Student: An arginine on one of the target's loops stands out, paired with aspartates from the antibody's heavy chain. It belongs to a transglycosylase SLT domain-containing protein from Pseudomonadota, possibly just one domain.

The target sequence: MVYYGLAKPSHTWDYARMVCDCLGHGDNRTAMAMLIETAAQETHCGQYRDPTPGGAGRGLCQIDQIAFEDIQRRTREANVGKVFERFNVNIQEVEHSALDNSPLLSMIFCRLFYMLIPEPFPIHVEGRAAYWKRYYNTSCGAGTEAEYIENAKRYTL

The starting antibody Fv: VH: QVQLQQSGPELVRPGVSVKISCKGSGYTFTEYDMHWVKQSHAKSLEWIGVFDPSDGSANYNQKFKGRATMTVDKSSSTAYMELARLTSEDSAIYYCARSSSNDSDTGIMGYWGQGTSVTVSS VL: DIVLTQSPASLAVSLGQRATISCRASESLKFRPINLLNWFQQKPGQPPKLLISAASNLASGVPARFIGSGSGTDFSLNIHPVEEDDTAMYFCQQDYGPPRTFGGGTKLEIK

Folding the sequences together gives this model.
């Protein structure tokens, strides 16, 4: 069973590529890896649906309400424009719940979330696991760096 | 080595415009944001705005919107900032600054030009 | 606009001692675990130089004796031990909200 509006797990790559082509691939061209690995960790690239009733995260990348609102408030006007021009999406008019049915929106918001973090993406998966834990999952989240690495290995091939 | 080389000092009269250049070298010019910053006589620093050379998008500090215009020439890897309708309060050193990274929009200003002195006198 | 208030405006510190510079923001600069506050050093006749990003992350090539700390609205830059080469202006700068803004600066002198 594949959730969050994906037709199959491998389409995660296509959405990540489309979004990074629009918003940037990063200094070491690791932005796609970061997005795909985040989806692998959060939902096994759409193969795992969080059963928590009223859970805070939405969509393929499990973006919570606080992060979602921060993205809408803090995304630079130029990037709001790029997303609108490329995808015909006004991120200021998106409802948080829409992420549950649109892998494109999930990837857009995931990339925009990471754009609010001033630190570059690490080159190696171990560094990206620590980066995700520190900035995305935060100190209070249940996920671990080891889990991130295992999920990256299992679900991004 | 990332280098930002700015144009030389300007002495101008009130009411005219000035256009400052900033040539980037040692990196792929279109992959990084360029910021502009004003430093007045009192040493205070003011952010003018940020420009994305890849697609021409810009965000201006509202204080400068309508007077400052940021542009680039991709073929020469040169950024420009033009400031119109100058008064004596515009006398300052103007810096270009490249973002440290293109991973994010927060745009830490990691590399700076040497500064361009603009003097507006009657 | 987010106002950054630095204190003191000027300080003189003996060689080898500790210098402490404060920066207070008019609103929280905290985005999740990140505090979007940078520190710059500016020596006479030179452009600003990035010392610290995200409140505490040391920039490349900057000595470990520069230590940034703080969260939310209250931040500090500590320099220990102070060396003669540290004579400069120091500025805090925020990336939290547009426009980006700077503190008024702190002049550090070695007495």
């Amino acid at each position: 069973m594949v959730y969050y509006g994906l037709a199959k797990p491998s389409h995660t790559w296509d959405y990540a590529r489309m979004v990074c082509d629009c918003l940037g691939h990063g200094d070491n061209r690791t932005a796609m890896a970061m997005l795909i690995e985040t989806a692998a960790q959060e939902t096994h690239c759409g193969q795992y649906r969080d059963p928590t009733p009223g859970g805070a995260g939405r969509g393929l990348c499990q973006i919570d309400q606080i992060a979602f609102e921060d993205i809408q408030r803090r995304t630079r006007e130029a990037n709001v424009g790029k997303v609108f021009e490329r995808f015909n999406v006004n991120i200021q008019e998106v409802e948080h719940s829409a992420l549950d049915n649109s892998p494109l929106l999930s990837m857009i918001f995931c990339r925009l979330f990471y754009m609010l973090i001033p630190e570059p993406f690490p080159i190696h998966v171990e560094g990206r696991a620590a980066y995700w834990k520190r900035y995305y999952n935060t100190s209070c989240g249940a996920g671990t760096e080891a889990e991130y690495i295992e999920n990256a290995k299992r679900y991004t091939l | 080595q990332v280098q930002l080389q700015q144009s030389g000092p300007e002495l101008v009269r009130p009411g005219v415009s000035v256009k400052i250049s900033c040539k980037g070298s040692g990196y792929t010019f279109t992959e990084y944001d360029m910021h502009w910053v004003k430093q007045s006589h009192a040493k205070s620093l003011e952010w003018i705005g940020v420009f994305d050379p890849s697609d021409g998008s810009a965000n201006y500090n509202q204080k400068f919107k309508g007077r400052a215009t940021m542009t680039v020439d991709k073929s020469s890897s040169t950024a420009y900032m033009e400031l119109a309708r100058l008064t004596s309060e515009d006398s300052a050193i103007y810096y270009c600054a490249r973002s440290s990274s293109n991973d994010s929009d927060t745009g830490i200003m990691g590399y700076w030009g040497q500064g361009t002195s603009v003097t507006v006198s009657s | 606009d987010i106002v950054l208030t630095q204190s003191p405006a000027s300080l003189a510190v003996s060689l080898g001692q500790r210098a402490t510079i404060s920066c207070r923001a008019s609103e929280s600069l905290k985005f999740r675990p990140i505090n979007l506050l940078n520190w710059f050093q500016q020596k006479p006749g030179q452009p600003p130089k990035l010392l610290i990003s995200a409140a505490s992350n040391l920039a490349s090539g900057v000595p470990a004796r520069f230590i940034g700390s703080g969260s939310g609205t209250d931040f500090s830059l500590n320099i220990h031990p102070v060396e003669e080469d540290d004579t400069a202006m120091y500025f805090c700068q925020q990336d939290y909200g547009p426009p980006r803004t700077f503190g008024g600066g702190t002049k550090l002198e070695i007495k």

Tutor: That is Arg76. Target residues go unprefixed, while H: and L: mark the binder's heavy and light chains, each numbered sequentially. Every structure and binding change here is computed from a model, not measured. Each variant is compared with the reference, the best design so far.

Student: Does serine in place of L:Arg32 reduce the binder's affinity for the target?

Tutor: Yes, it is predicted to. This CDR-L1 arginine forms a salt bridge with Asp64 and rests against Phe113. Serine has neither the charge nor the reach, which may be why the variant cannot be placed reliably on the target.

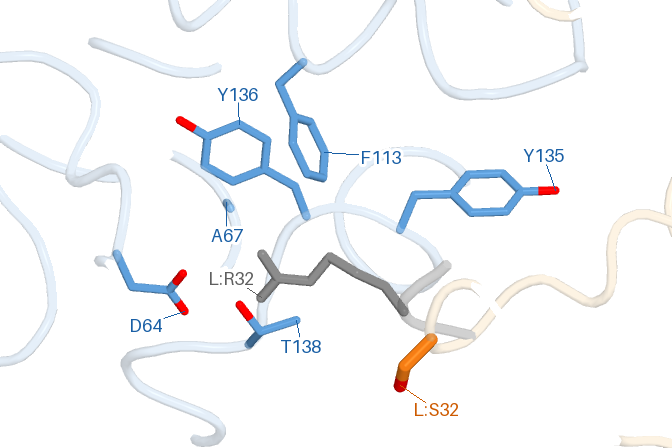
Serine in place of L:Arg32 near Asp64 and Phe113, with the old side chain gray, the new one orange and target residues blue. Dashes in these pictures mark polar contacts in a single prediction; only those that persist from model to model count as bonds in the text.

Student: Does threonine in place of L:Arg32 reduce binding?

Tutor: Yes, modelled binding falls, again without a dependable structure. Threonine adds a methyl group to serine but remains short and neutral, so it presumably cannot pair with Asp64 either. Arginine stays.

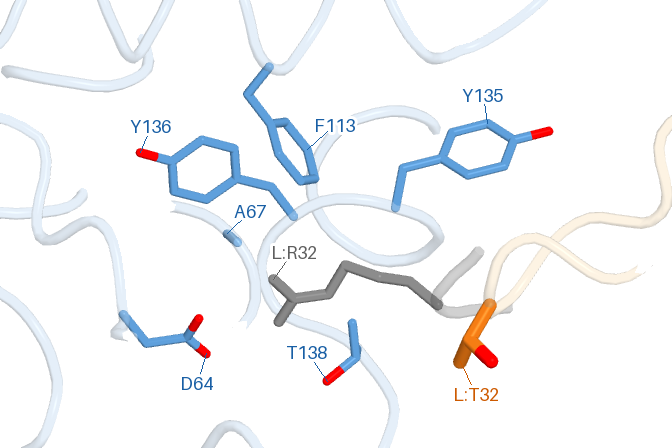
Threonine in place of L:Arg32, with Asp64 and Phe113.

Student: How is the thermodynamic favourability of binding affected by leucine in place of L:Phe31?

Tutor: It goes down in the prediction. This CDR-L1 ring lies against Asp70, Phe113 and Leu116. Leucine is also hydrophobic but lacks the broad, flat face, so shape may matter here. Its own contacts are uncertain, and the reference stands.

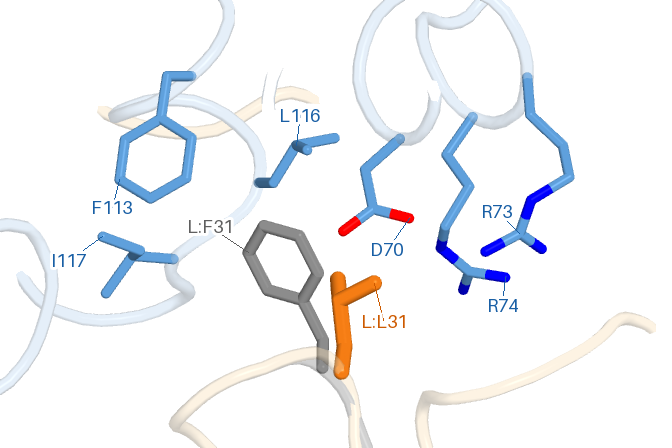
Leucine in place of L:Phe31, with Asp70, Phe113 and Leu116.

Student: Does asparagine in place of H:Ser101, in CDR-H3, lower affinity?

Tutor: No, it raises predicted affinity, and this variant becomes the reference. Serine hydrogen-bonds to Asp27; the longer asparagine instead bonds to the backbone of Pro118 and leans on Pro120. That apparently outweighs L:Phe31 losing touch with Phe113.

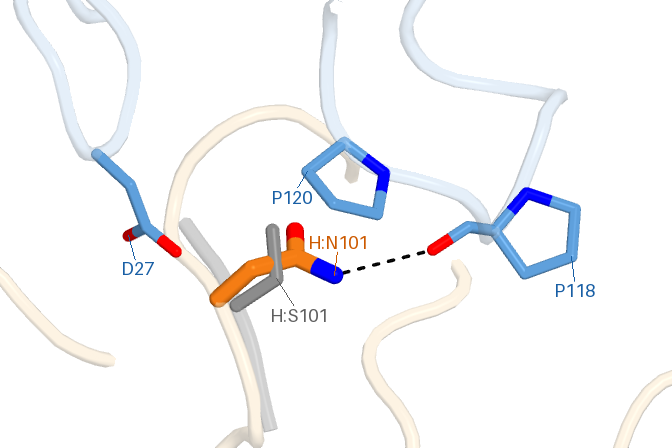
Asparagine in place of H:Ser101, with Asp27, Pro118 and Pro120.

Student: Do arginine in place of H:Tyr32 and serine in place of H:Asp33 together reduce binding?

Tutor: No, computed binding roughly holds, and neither edit is kept. In CDR-H1, tyrosine's hydrogen bond to Asp27 becomes a salt bridge, while serine gives up aspartate's salt bridge to Arg76. Elsewhere, L:Phe31 regains Phe113 and H:Asn102 loses a bond to the Asp27 backbone. Gains and losses may cancel.

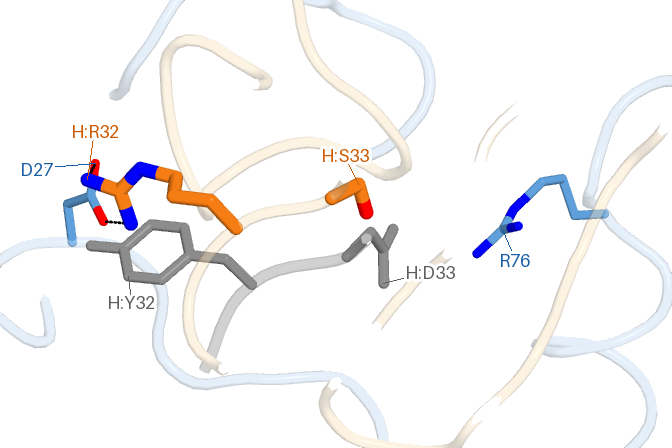
Arginine in place of H:Tyr32 and serine in place of H:Asp33, with Asp27 and Arg76.

Student: What happens to favourability with methionine in place of L:Arg32 and tryptophan in place of L:Ile34?

Tutor: It is predicted to drop, so both are set aside. Methionine still meets Phe113 but loses Ala67 and the Asp64 salt bridge. Tryptophan touches Ile117, Pro118 and Tyr135, just as isoleucine does, and heavy-chain contacts with Gly26 and Asp27 slip. The missing charge fits the serine and threonine results, though tryptophan may contribute.

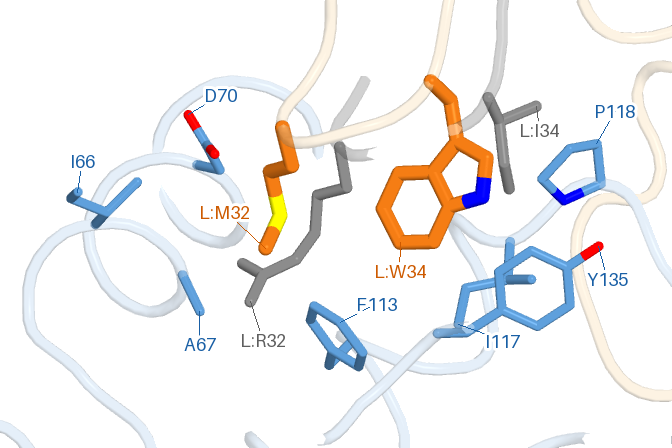
Methionine in place of L:Arg32 and tryptophan in place of L:Ile34, with Phe113, Ile117, Pro118 and Tyr135.

Student: Do arginine in place of L:Leu36 and asparagine in place of L:Asp95 reduce affinity?

Tutor: Yes, predicted affinity falls sharply, and the reference is unchanged. The CDR-L1 leucine sits against Pro118, a nonpolar surface, while the CDR-L3 aspartate only grazes Arg74. The variant has no trustworthy structure, and this pair alone cannot show which edit is responsible.

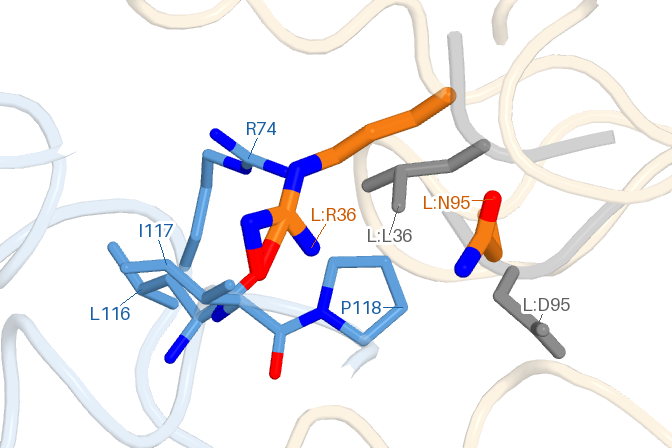
Arginine in place of L:Leu36 and asparagine in place of L:Asp95, with Arg74 and Pro118.

Student: Does leucine in place of H:Asp105 weaken binding?

Tutor: Yes, greatly, in the model. This CDR-H3 aspartate forms a salt bridge with Arg76, hydrogen-bonds to Asn79 and pairs backbone to backbone with Met115. Leucine is similarly branched but cannot make the polar side-chain bonds, which probably explains why no convincing complex emerges. Aspartate stays.

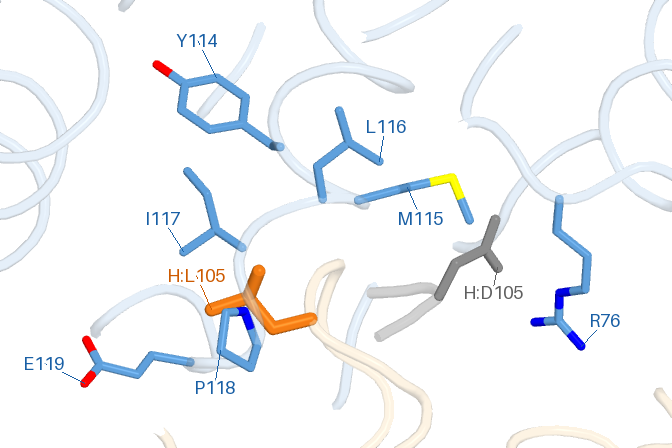
Leucine in place of H:Asp105, laid onto the reference's pose, with Arg76 and Met115.

Student: How does favourability respond to phenylalanine in place of H:Asn59 and aspartate in place of H:Asn101?

Tutor: The computed value goes far down, and both edits are dropped. H:Asn59, in CDR-H2, touches Arg76, where a ring may be too bulky. Aspartate cannot donate asparagine's hydrogen bond to the Pro118 backbone, and it brings negative charge near Asp27. With the new contacts unresolved, either edit could be the cause.

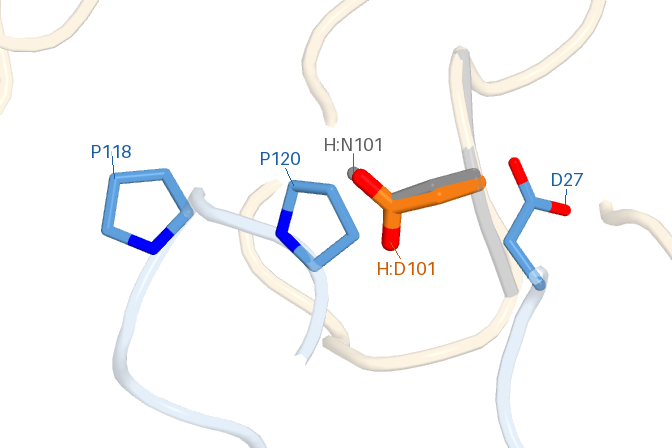
Aspartate in place of H:Asn101, with Asp27, Pro118 and Pro120.

Student: Do tyrosine in place of H:Asn102 and glycine in place of L:Phe31 cost affinity?

Tutor: Yes, the predicted loss is large, so neither is kept. H:Asn102, in CDR-H3, touches Gly26 and hydrogen-bonds with Asp27, where tyrosine might crowd the loop. Glycine removes the ring that now contacts Asp70, Arg74 and Leu116. The binding arrangement is unclear, and the two effects cannot be separated.

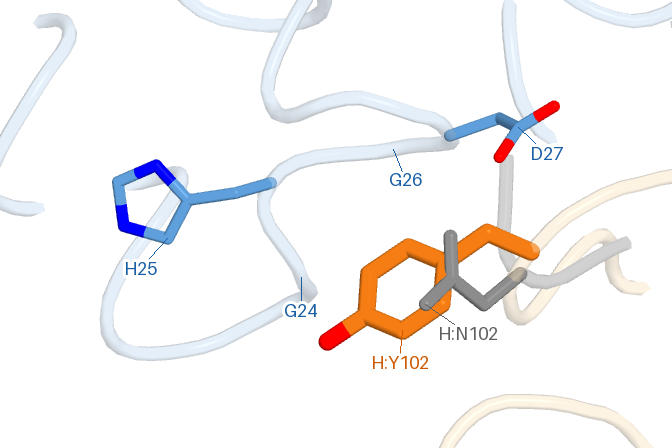
Tyrosine in place of H:Asn102, with Gly26 and Asp27.

Student: Does tyrosine in place of L:Phe31 reduce binding?

Tutor: Yes, modelled binding drops steeply, with no reliable placement. Tyrosine adds only a hydroxyl, which may find no room or partner among Asp70, Arg74 and Leu116. Taken with leucine, this suggests a snug site for an unsubstituted ring. Phenylalanine stays.

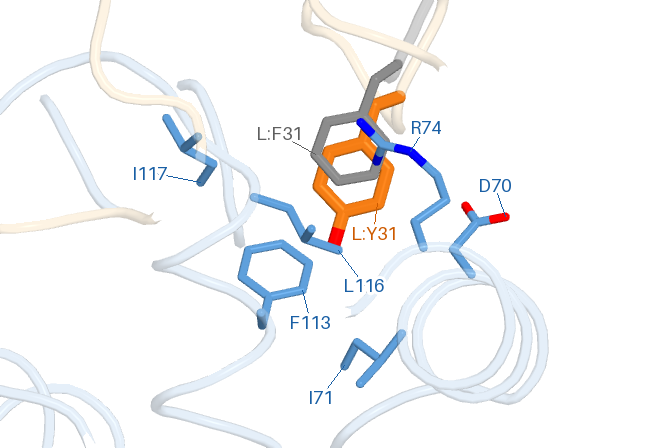
Tyrosine in place of L:Phe31, with Asp70, Arg74 and Leu116.

Student: How is favourability affected by asparagine in place of L:Asp95 on its own?

Tutor: It goes far up in the prediction, giving a new reference. Direct contacts explain little, since asparagine only brushes Arg74 and Pro118. Elsewhere, H:Asn59 gains a bond to the Glu77 backbone, framework residue H:Lys65 forms a salt bridge with Glu77, and the H:Asp105 backbone bonds to Arg76. H:Asn102 loses a bond to Asp27, and L:Phe31 leaves Arg74.

Removing a charge with no close target partner may let the interface settle differently. The result also points to arginine in place of L:Leu36 as the likely problem in the earlier pair.

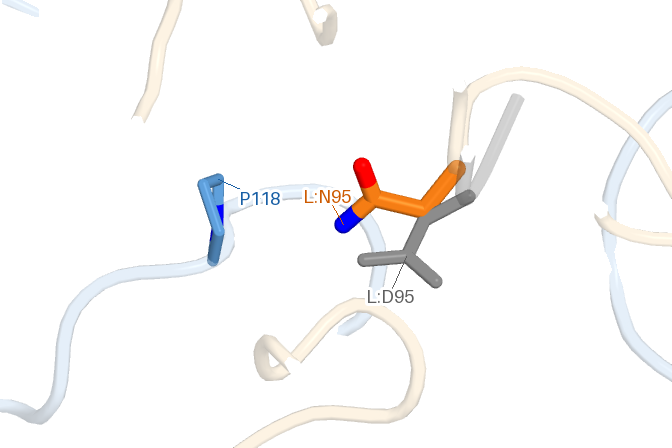
Asparagine in place of L:Asp95, with Pro118.

Student: Do isoleucine in place of H:Thr106 and isoleucine in place of L:Asn95 reduce affinity?

Tutor: No, they leave predicted affinity about as it is, and the reference stays. The CDR-H3 threonine hydrogen-bonds to the backbone of Met115, Leu116 and Ile117. Isoleucine loses those bonds but nestles against Leu116, Ile117 and Pro118, perhaps compensating. L:Ile95 remains neutral and peripheral. Meanwhile, L:Arg32 gains a bond to the Tyr135 backbone, and H:Asn59 loses its bond to Glu77.

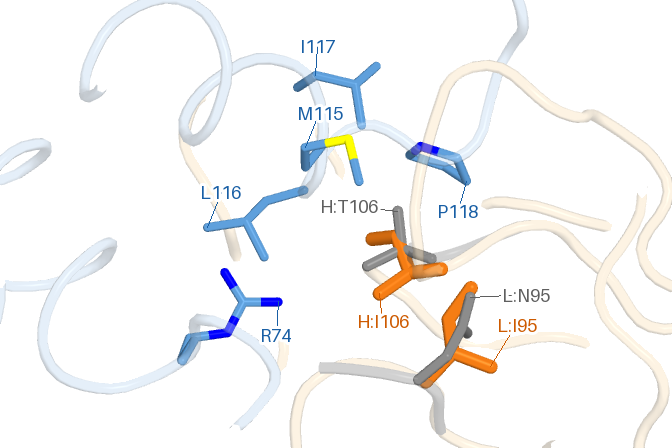
Isoleucine in place of both H:Thr106 and L:Asn95, with Arg74, Met115, Leu116, Ile117 and Pro118.

Student: Does valine in place of H:Gly107 reduce binding?

Tutor: Yes, computed binding falls, so glycine stays. Either residue scarcely meets Pro118, but with valine, neighbouring H:Thr106 loses its bond to the Ile117 backbone and its contact with Pro118. Glycine may permit a CDR-H3 shape that a branched side chain disturbs.

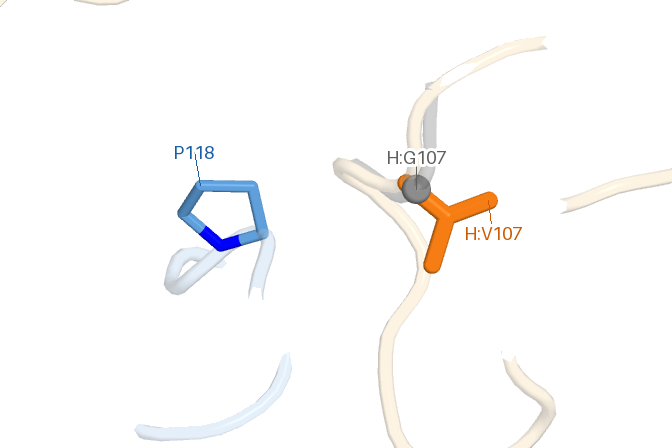
Valine in place of H:Gly107, with Pro118.

Student: What does serine in place of H:Asp55 do to favourability?

Tutor: It lowers it in the model, and the edit is dropped. This CDR-H2 aspartate forms a salt bridge with Lys82, which serine hardly reaches. H:Asn59 also loses its bonds to the Glu77 and Ala78 backbone, and H:Lys65 parts from Glu77. Contacts gained by H:Ser57 and H:Asn102 apparently cannot compensate, suggesting that the charge pair steadies this edge.

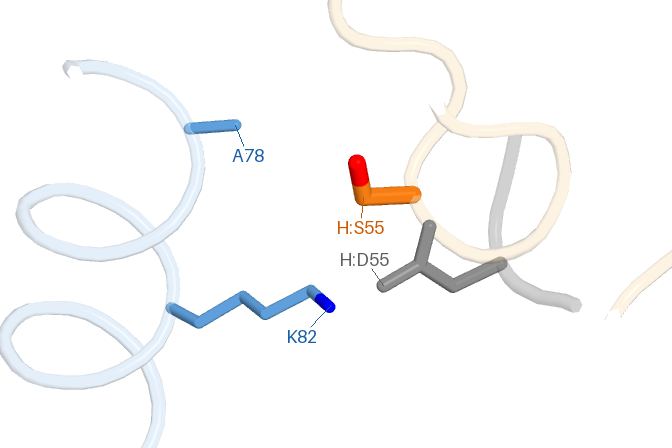
Serine in place of H:Asp55, with Ala78 and Lys82.

Student: Do serine in place of L:Pro33 and leucine in place of L:Gly97 reduce affinity?

Tutor: No, they raise predicted affinity, and both enter the reference. In CDR-L1, proline rests on Arg134 and Tyr135, whereas serine hydrogen-bonds to the Arg134 backbone. In CDR-L3, glycine has no lasting contact, but leucine lies against Arg73 and Arg74, whose long stems can offer nonpolar surface. L:Phe31 regains Arg74, while L:Tyr96 loses a bond to Arg73. Either edit, or both, could account for the gain.

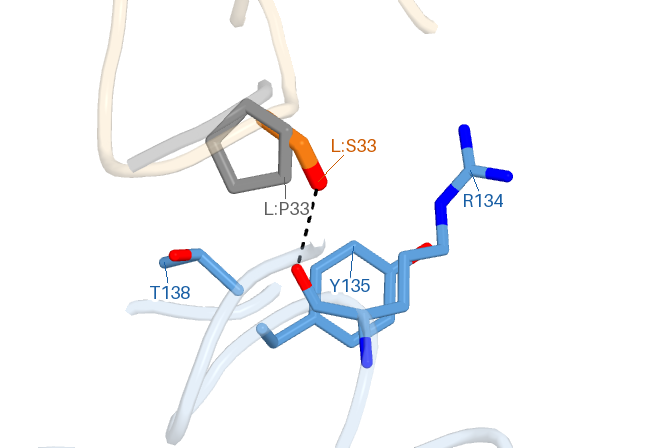
Serine in place of L:Pro33 and leucine in place of L:Gly97, with Arg134 and Tyr135.

Student: Does threonine in place of L:Ser33 reduce binding?

Tutor: No, predicted binding stays about level, and serine is retained. Both residues hydrogen-bond to the Arg134 backbone, so the extra methyl seems to add little.

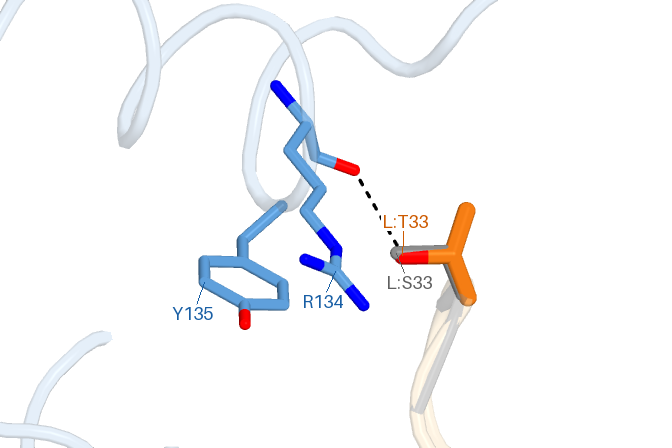
Threonine in place of L:Ser33, with Arg134 and Tyr135.

Student: Which design is best overall?

Tutor: The one carrying asparagine in place of H:Ser101, asparagine in place of L:Asp95, serine in place of L:Pro33 and leucine in place of L:Gly97. Its interface is modelled with confidence, and it is predicted to bind far better than the start.

Its sequence: VH: QVQLQQSGPELVRPGVSVKISCKGSGYTFTEYDMHWVKQSHAKSLEWIGVFDPSDGSANYNQKFKGRATMTVDKSSSTAYMELARLTSEDSAIYYCARSSNNDSDTGIMGYWGQGTSVTVSS VL: DIVLTQSPASLAVSLGQRATISCRASESLKFRSINLLNWFQQKPGQPPKLLISAASNLASGVPARFIGSGSGTDFSLNIHPVEEDDTAMYFCQQNYLPPRTFGGGTKLEIK

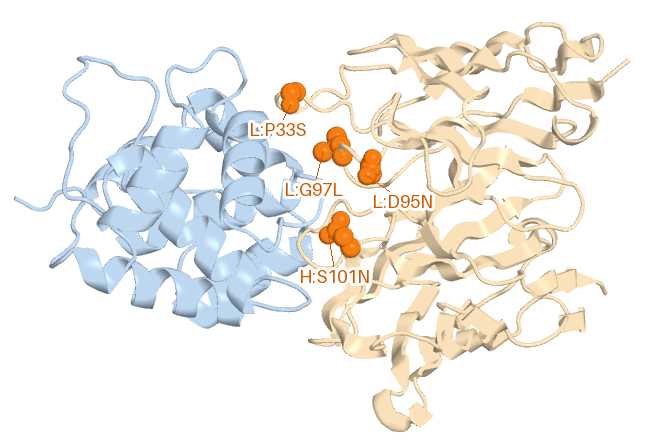
The whole final complex, with the target pale blue, the binder pale orange and side chains that differ from the start as orange spheres.

Student: So what does this target want from a binder?

Tutor: The predictions favour matched charges: H:Asp105 for Arg76, H:Asp55 for Lys82 and L:Arg32 for Asp64. They favour nonpolar contact from L:Phe31 against Phe113 and Leu116, and probably from L:Leu36 against Pro118. Target backbone offers further grip, with H:Asn101 bonding to Pro118 and a small hydroxyl side chain at L:33 bonding to Arg134. That serine and L:Leu97, against Arg73 and Arg74, are supported only as a pair. A neutral residue suits L:95, and glycine suits H:107.

They argue against removing those three charges, trading L:Phe31 for leucine or tyrosine, or putting valine at H:107. More tentatively, since these edits come only in pairs, they discourage arginine at L:36, aspartate at H:101 and aromatic rings at H:59 or H:102.